# Mutations in a nanobody against bacteriophage lambda head decoration protein D

The nanobody covered a surface of bacteriophage lambda head decoration protein D formed mostly by loops rich in glycine and alanine. Their small side chains left the backbone accessible, and several acidic residues lay among them. All structures and effects described here were predicted, and none was measured.

Target sequence: MTLETYTPDTRFATSEPAYTTEITIASGEDLAALTPLGQLTATGEFVEWAPGAADGSEVATRMTVAAVDATGGAVVTQAYKSGCFNTDLVVWGAATALQKSLAFAGTPISVQTAG

Starting nanobody: QVQLQESGGGLVQAGGSLTLSCAVSGLTSGRAMMGWFRQAPGKEREFVAAIKWFYGKTYYTDSVKGRFTISRDNAKNTVFLQMNSLKPEDTAVYYCAAAEYYNSKYYDREEQYDYWGQGTQVTVSS

Residues were numbered sequentially along each chain, without an antibody numbering scheme. Initially, binder Arg31 in CDR1 formed salt bridges with target Glu29 and Asp55, while Lys52 and Lys57 in CDR2 paired with target Glu48 and Asp30, respectively. Binder Phe54 and Tyr55 lay against the loops around target Trp49 and Gly93, and CDR3 reached target Gly28, Glu48 and Thr71. Each candidate was built from and compared with the incumbent, the best design so far.

## Lys105Tyr

The predicted consequence of Lys105Tyr was strengthened binding. In CDR3, the lysine had rested against target Thr71, whereas the tyrosine lay against target Ser27 and Gly28. A flat ring plausibly suited the exposed backbone at this glycine. Binder Lys52 also exchanged a hydrogen bond to target Asp30 for a salt bridge with Glu29. The candidate became the incumbent.

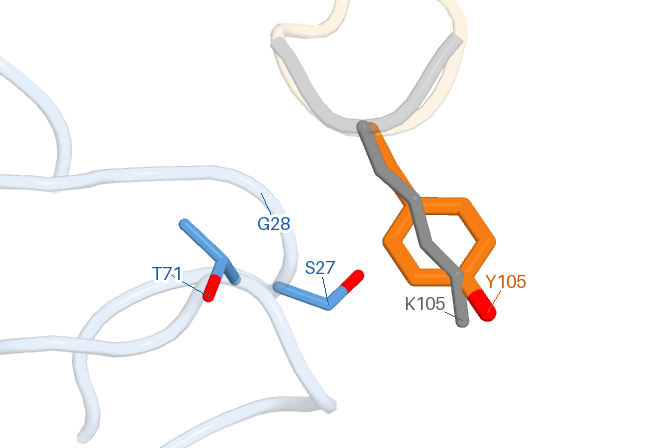
Lys105Tyr with target Ser27, Gly28 and Thr71, showing the old side chain in gray, the new in orange and target residues in blue. Only one of the repeated predictions is pictured each time, with dashes for its possible hydrogen bonds; a bond that most other predictions lack is treated as absent in the text.

## Tyr107Arg

For predicted binding, Tyr107Arg was harmful. Neither residue at this CDR3 position held a lasting contact with the target. The effect may have been indirect, since binder Ser104 lost its packing against target Gly28 and binder Lys52 its salt bridge with target Glu29. The incumbent was retained.

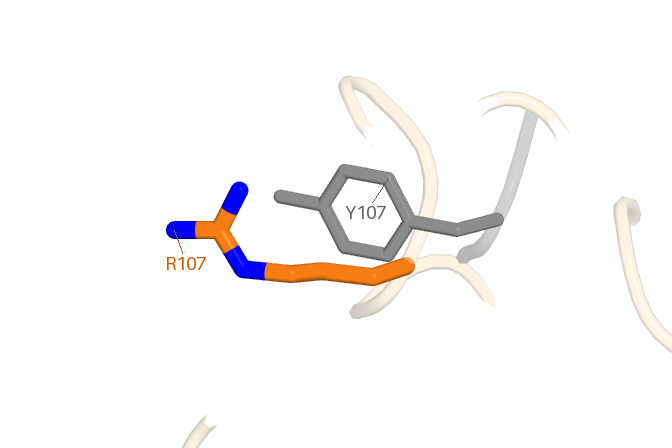
Tyr107Arg, with no target residue near enough to draw.

## Tyr55Lys and Tyr105Lys

When Tyr55Lys and Tyr105Lys were examined together, the prediction was essentially unchanged binding. In CDR2, Lys55 gave up the tyrosine's contacts with target Val91 and Gly93 but gained a salt bridge with Glu48 and a backbone hydrogen bond with Ala94. Binder Lys105 returned to target Thr71. The new bonds may have offset the loss of both rings, although the nanobody also shifted on the target, which obscured the individual contributions. Neither mutation was kept.

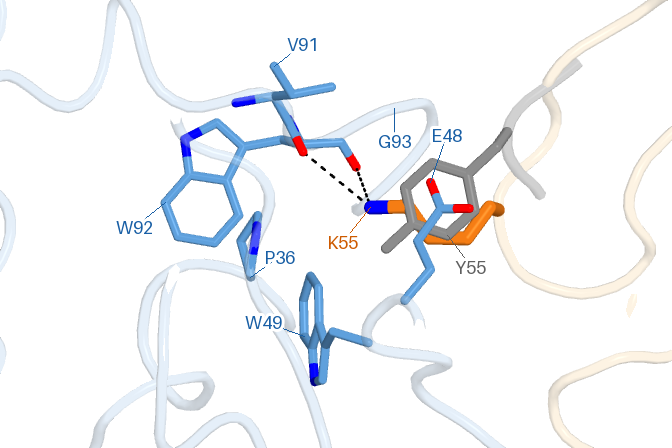
Tyr55Lys with target Glu48, Trp49, Val91, Trp92 and Gly93.

## Ser29Asn and Glu110Ala

The computed consequence of Ser29Asn with Glu110Ala was stronger binding. In CDR1, serine had only grazed target Pro51, Gly52 and Ala53, while the longer asparagine settled against the latter two. Binder position 110 in CDR3 had no stable partner in either form, though removing a negative charge might have helped against an acidic target. The two effects were not separated, and both mutations were carried forward.

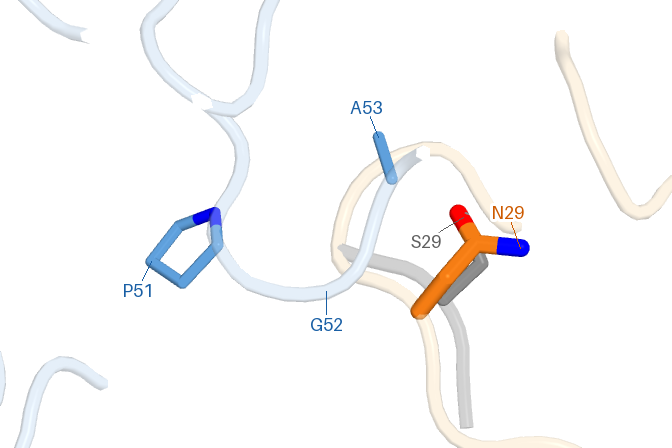
Ser29Asn with target Pro51, Gly52 and Ala53.

## Gln112Phe

For modelled binding, Gln112Phe was beneficial. This CDR3 position made no persistent target contact before or after, so direct contacts did not explain the gain. Elsewhere, binder Tyr102 moved its hydrogen bond from target Glu48 to Glu29 while packing against Glu48, and framework Asn74 met target Ala94. The candidate became the incumbent.

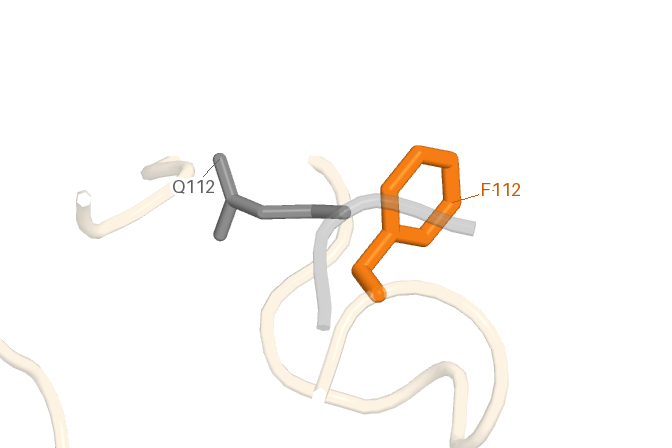
Gln112Phe, with no target residue within drawing range.

## Tyr55Arg

Tyr55Arg was predicted to reduce binding greatly. The arginine formed a salt bridge with target Glu48 and hydrogen bonds to the backbone of Trp49, Val91 and Trp92, but lost the ring's packing against Trp49, Val91 and Gly93. Binder Asn29 and Tyr101 also lost contacts. The added polar bonds apparently did not compensate in this orientation; lysine had been tolerated here, but alongside a second mutation and a shifted pose. Tyr55 was retained.

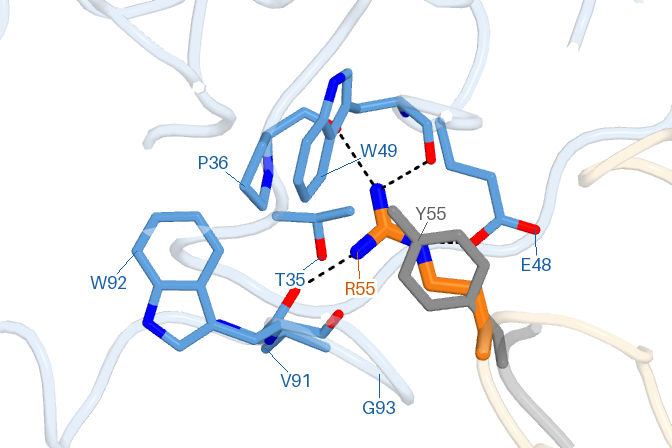
Tyr55Arg with target Glu48, Trp49, Val91, Trp92 and Gly93.

## Tyr101Arg and Tyr107Arg

The expected consequence of Tyr101Arg with Tyr107Arg was much weaker binding. Tyr101 in CDR3 had hydrogen-bonded to the backbone of target Ala54 and leaned against Asp55. Arginine held neither contact, despite a charge complementary to the aspartate. Binder position 107 again had no steady partner, but its mutation had already been unfavorable alone, so the loss could not be assigned to Tyr101Arg. Both were discarded.

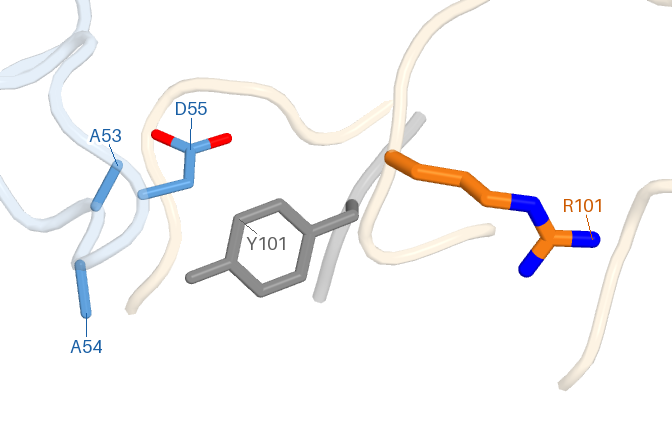
Tyr101Arg with target Ala53, Ala54 and Asp55.

## Tyr107Arg alone

For predicted binding, Tyr107Arg on the current incumbent was very harmful. Although neither side chain engaged the target, binder Tyr102 lost its contacts with target Glu29 and Glu48, and binder Ser104 its packing against target Gly28. Tyr107 may therefore have supported the shape of CDR3. The incumbent stood.

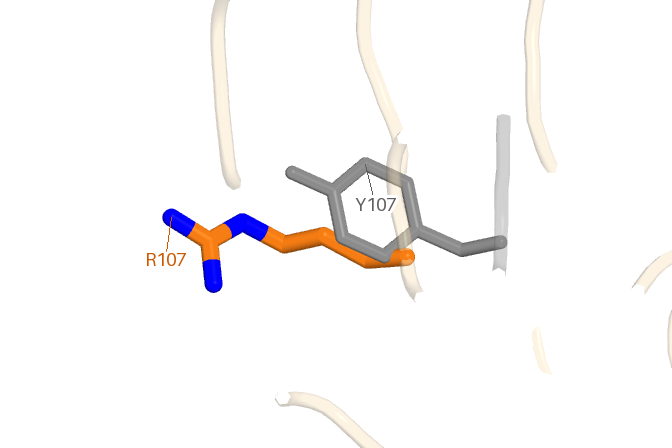
Tyr107Arg, with no target residue close enough to show.

## Asn29Ser and Asp108Tyr

For Asn29Ser with Asp108Tyr, the prediction was sharply reduced binding. Binder Asn29 had packed against target Ala53, whereas serine merely brushed that loop. Position 108 in CDR3 formed no lasting contact as either residue. The shorter side chain at position 29 offered a possible explanation, which this pair alone could not establish. Neither mutation was adopted.

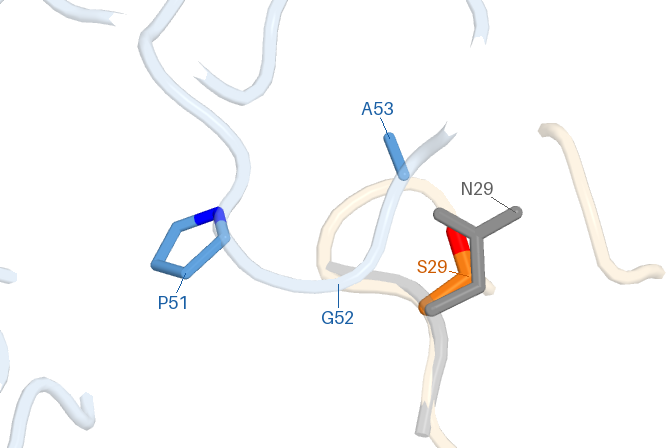
Asn29Ser with target Pro51, Gly52 and Ala53.

## Asn29Ser and Tyr107Arg

The modelled consequence of Asn29Ser with Tyr107Arg was greatly weakened binding. Serine again gave up the packing against target Ala53. Binder Arg107 found no partner, and its neighbors Tyr102 and Ser104 lost the same contacts as with Tyr107Arg alone. Because that mutation sufficed for a large loss, the serine's share remained unclear. The candidate was dropped.

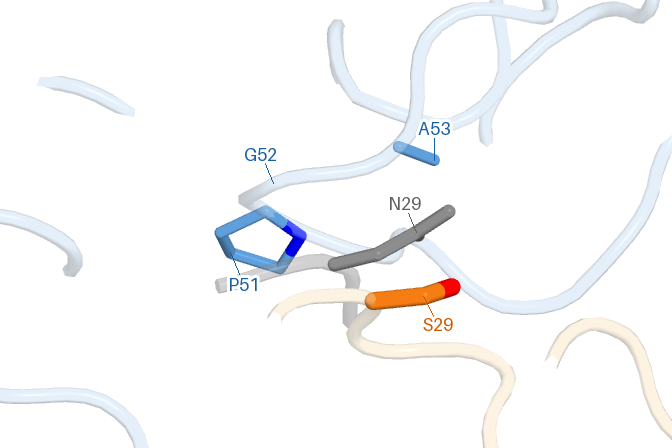
Asn29Ser beside target Pro51, Gly52 and Ala53.

## Tyr101Pro

For computed binding, Tyr101Pro was strongly detrimental. Proline kept neither the tyrosine's hydrogen bond to the target Ala54 backbone nor its packing against Asp55. It cannot donate a hydrogen bond, and its constrained backbone may also have disturbed CDR3, where Tyr102 and Tyr105 lost hydrogen bonds to target Glu29 and Ser27, respectively. Tyr101 was retained.

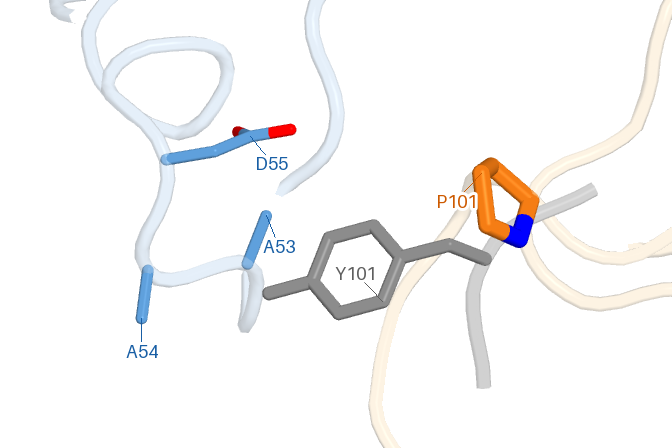
Tyr101Pro with target Ala53, Ala54 and Asp55.

## Asn103Asp

Asn103Asp was predicted to do little to binding. Neither the amide nor the similarly sized carboxylate made steady contact with the target, which probably explained the tolerance of this CDR3 position. The incumbent was unchanged.

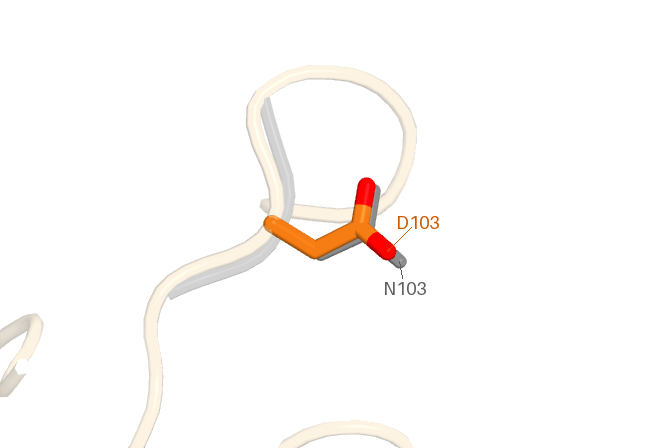
Asn103Asp, with no target residue near enough to draw.

## Phe54Tyr

The predicted consequence of Phe54Tyr was weakened binding. In CDR2, the tyrosine gained a hydrogen bond to target Gln99 and stayed against Pro51, Ala94 and Ala95, but lost the phenylalanine's packing against Trp49 and Gly93. Accommodating the hydroxyl may have drawn the ring out of its nonpolar seat. Phe54 was retained.

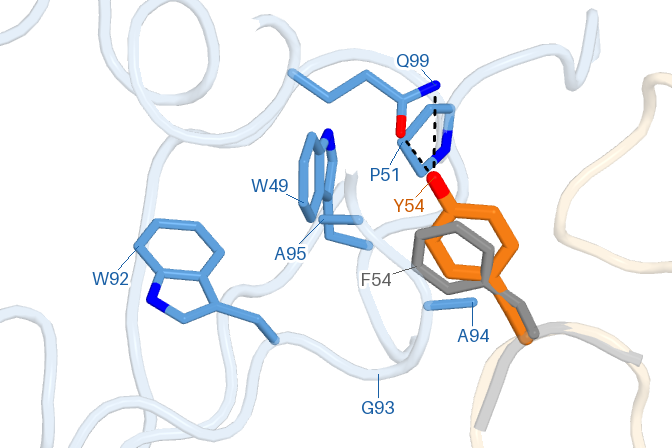
Phe54Tyr with target Trp49, Pro51, Gly93, Ala94, Ala95 and Gln99.

## Asp108Tyr

For modelled binding, Asp108Tyr was inconsequential. Neither residue engaged the target stably, and the mutation was not kept. Its neutrality pointed to Asn29Ser as the likely source of the large loss when the two had been combined.

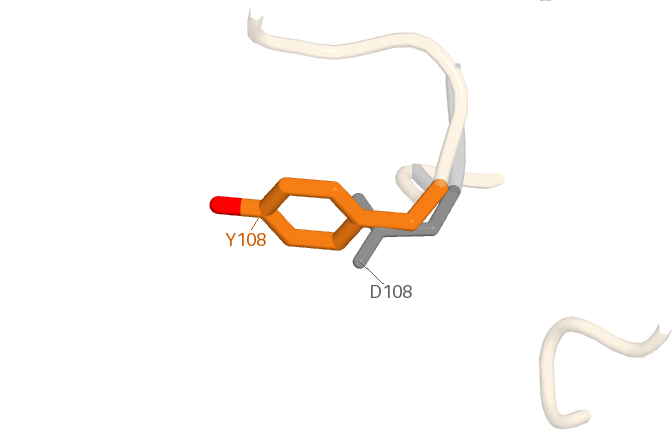
Asp108Tyr, with no target residue within drawing range.

## Asn29Ser and Arg109Lys

When Asn29Ser was examined with Arg109Lys, the prediction was much reduced binding. Packing against target Ala53 again gave way to a glancing contact, and binder Tyr102 and Tyr105 lost hydrogen bonds to target Glu29 and Gly28. Arg109Lys in CDR3 conserved the charge at a position without stable target contacts, making serine the likelier, though unproven, cause. Both mutations were discarded.

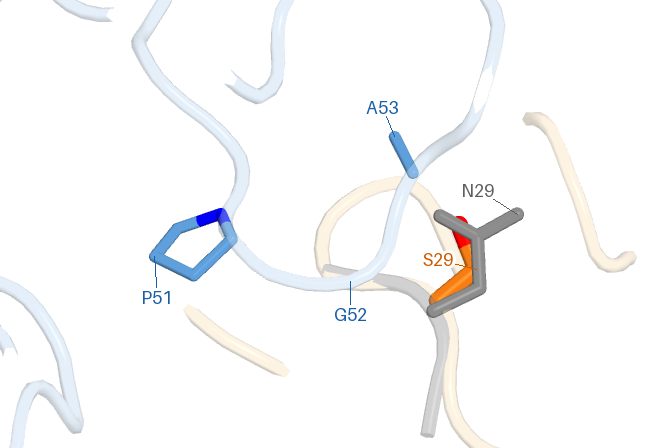
Asn29Ser near target Pro51, Gly52 and Ala53.

## Tyr105Arg

The computed consequence of Tyr105Arg was weaker binding. In the incumbent, Tyr105 both packed against and hydrogen-bonded to target Ser27, Gly28 and Thr71, whereas arginine only skimmed these loops. Together with the initial lysine, this suggested that the uncharged patch suited an aromatic ring better than a flexible cation. The incumbent was retained.

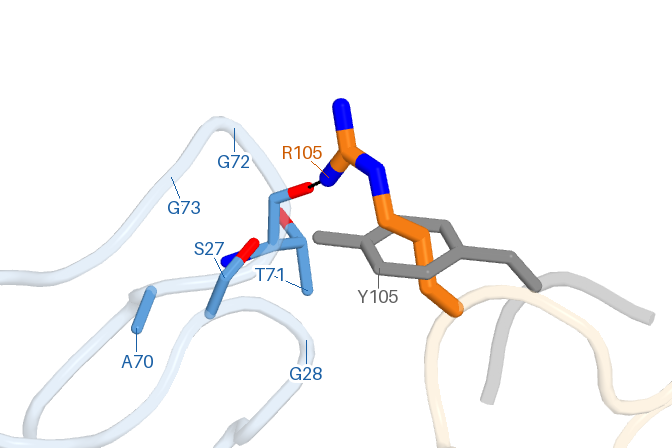
Tyr105Arg with target Ser27, Gly28, Thr71, Gly72 and Gly73.

## The design carrying Ser29Asn, Lys105Tyr, Glu110Ala and Gln112Phe

The best design overall carried these four mutations. It was predicted to bind far better than the starting nanobody, and its interface was modelled with confidence.

Final nanobody: QVQLQESGGGLVQAGGSLTLSCAVSGLTNGRAMMGWFRQAPGKEREFVAAIKWFYGKTYYTDSVKGRFTISRDNAKNTVFLQMNSLKPEDTAVYYCAAAEYYNSYYYDRAEFYDYWGQGTQVTVSS

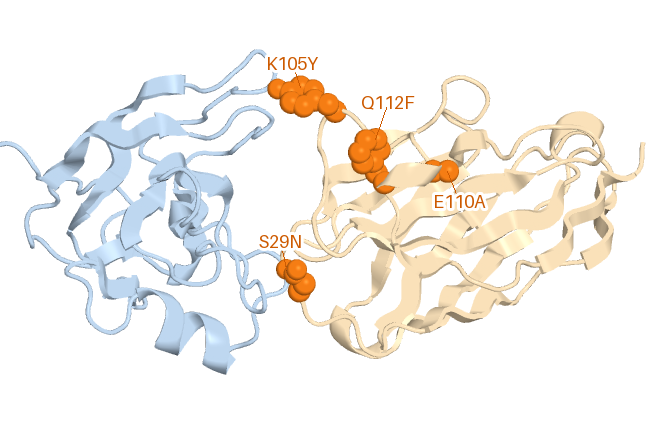
The final complex, with the target in pale blue, the binder in pale orange and side chains differing from the start as orange spheres.

The predictions favored a binder that laid aromatic rings against the target's open loops: Phe54 against target Trp49, Pro51 and Gly93 to Ala95; Tyr55 against target Glu48, Trp49, Val91 and Gly93; Tyr101 at target Ala54 and Asp55; and Tyr105 across target Ser27, Gly28 and Thr71. Asparagine appeared preferable to serine at binder position 29, where it reached target Ala53. Binder Arg31, Lys52 and Lys57 paired with target Asp55, Glu48 and Asp30, and binder Tyr102 hydrogen-bonded to target Glu29, although these positions were never varied.

Outside the direct contacts, the predictions favored Tyr107 and Phe112 in CDR3, while Ala110 was introduced only together with Asn29. They disfavored a hydroxyl on the ring at binder position 54, proline at 101, and arginine at 55, 105 or 107. Despite the target's acidity, no candidate that traded a tyrosine for a positive charge improved predicted binding.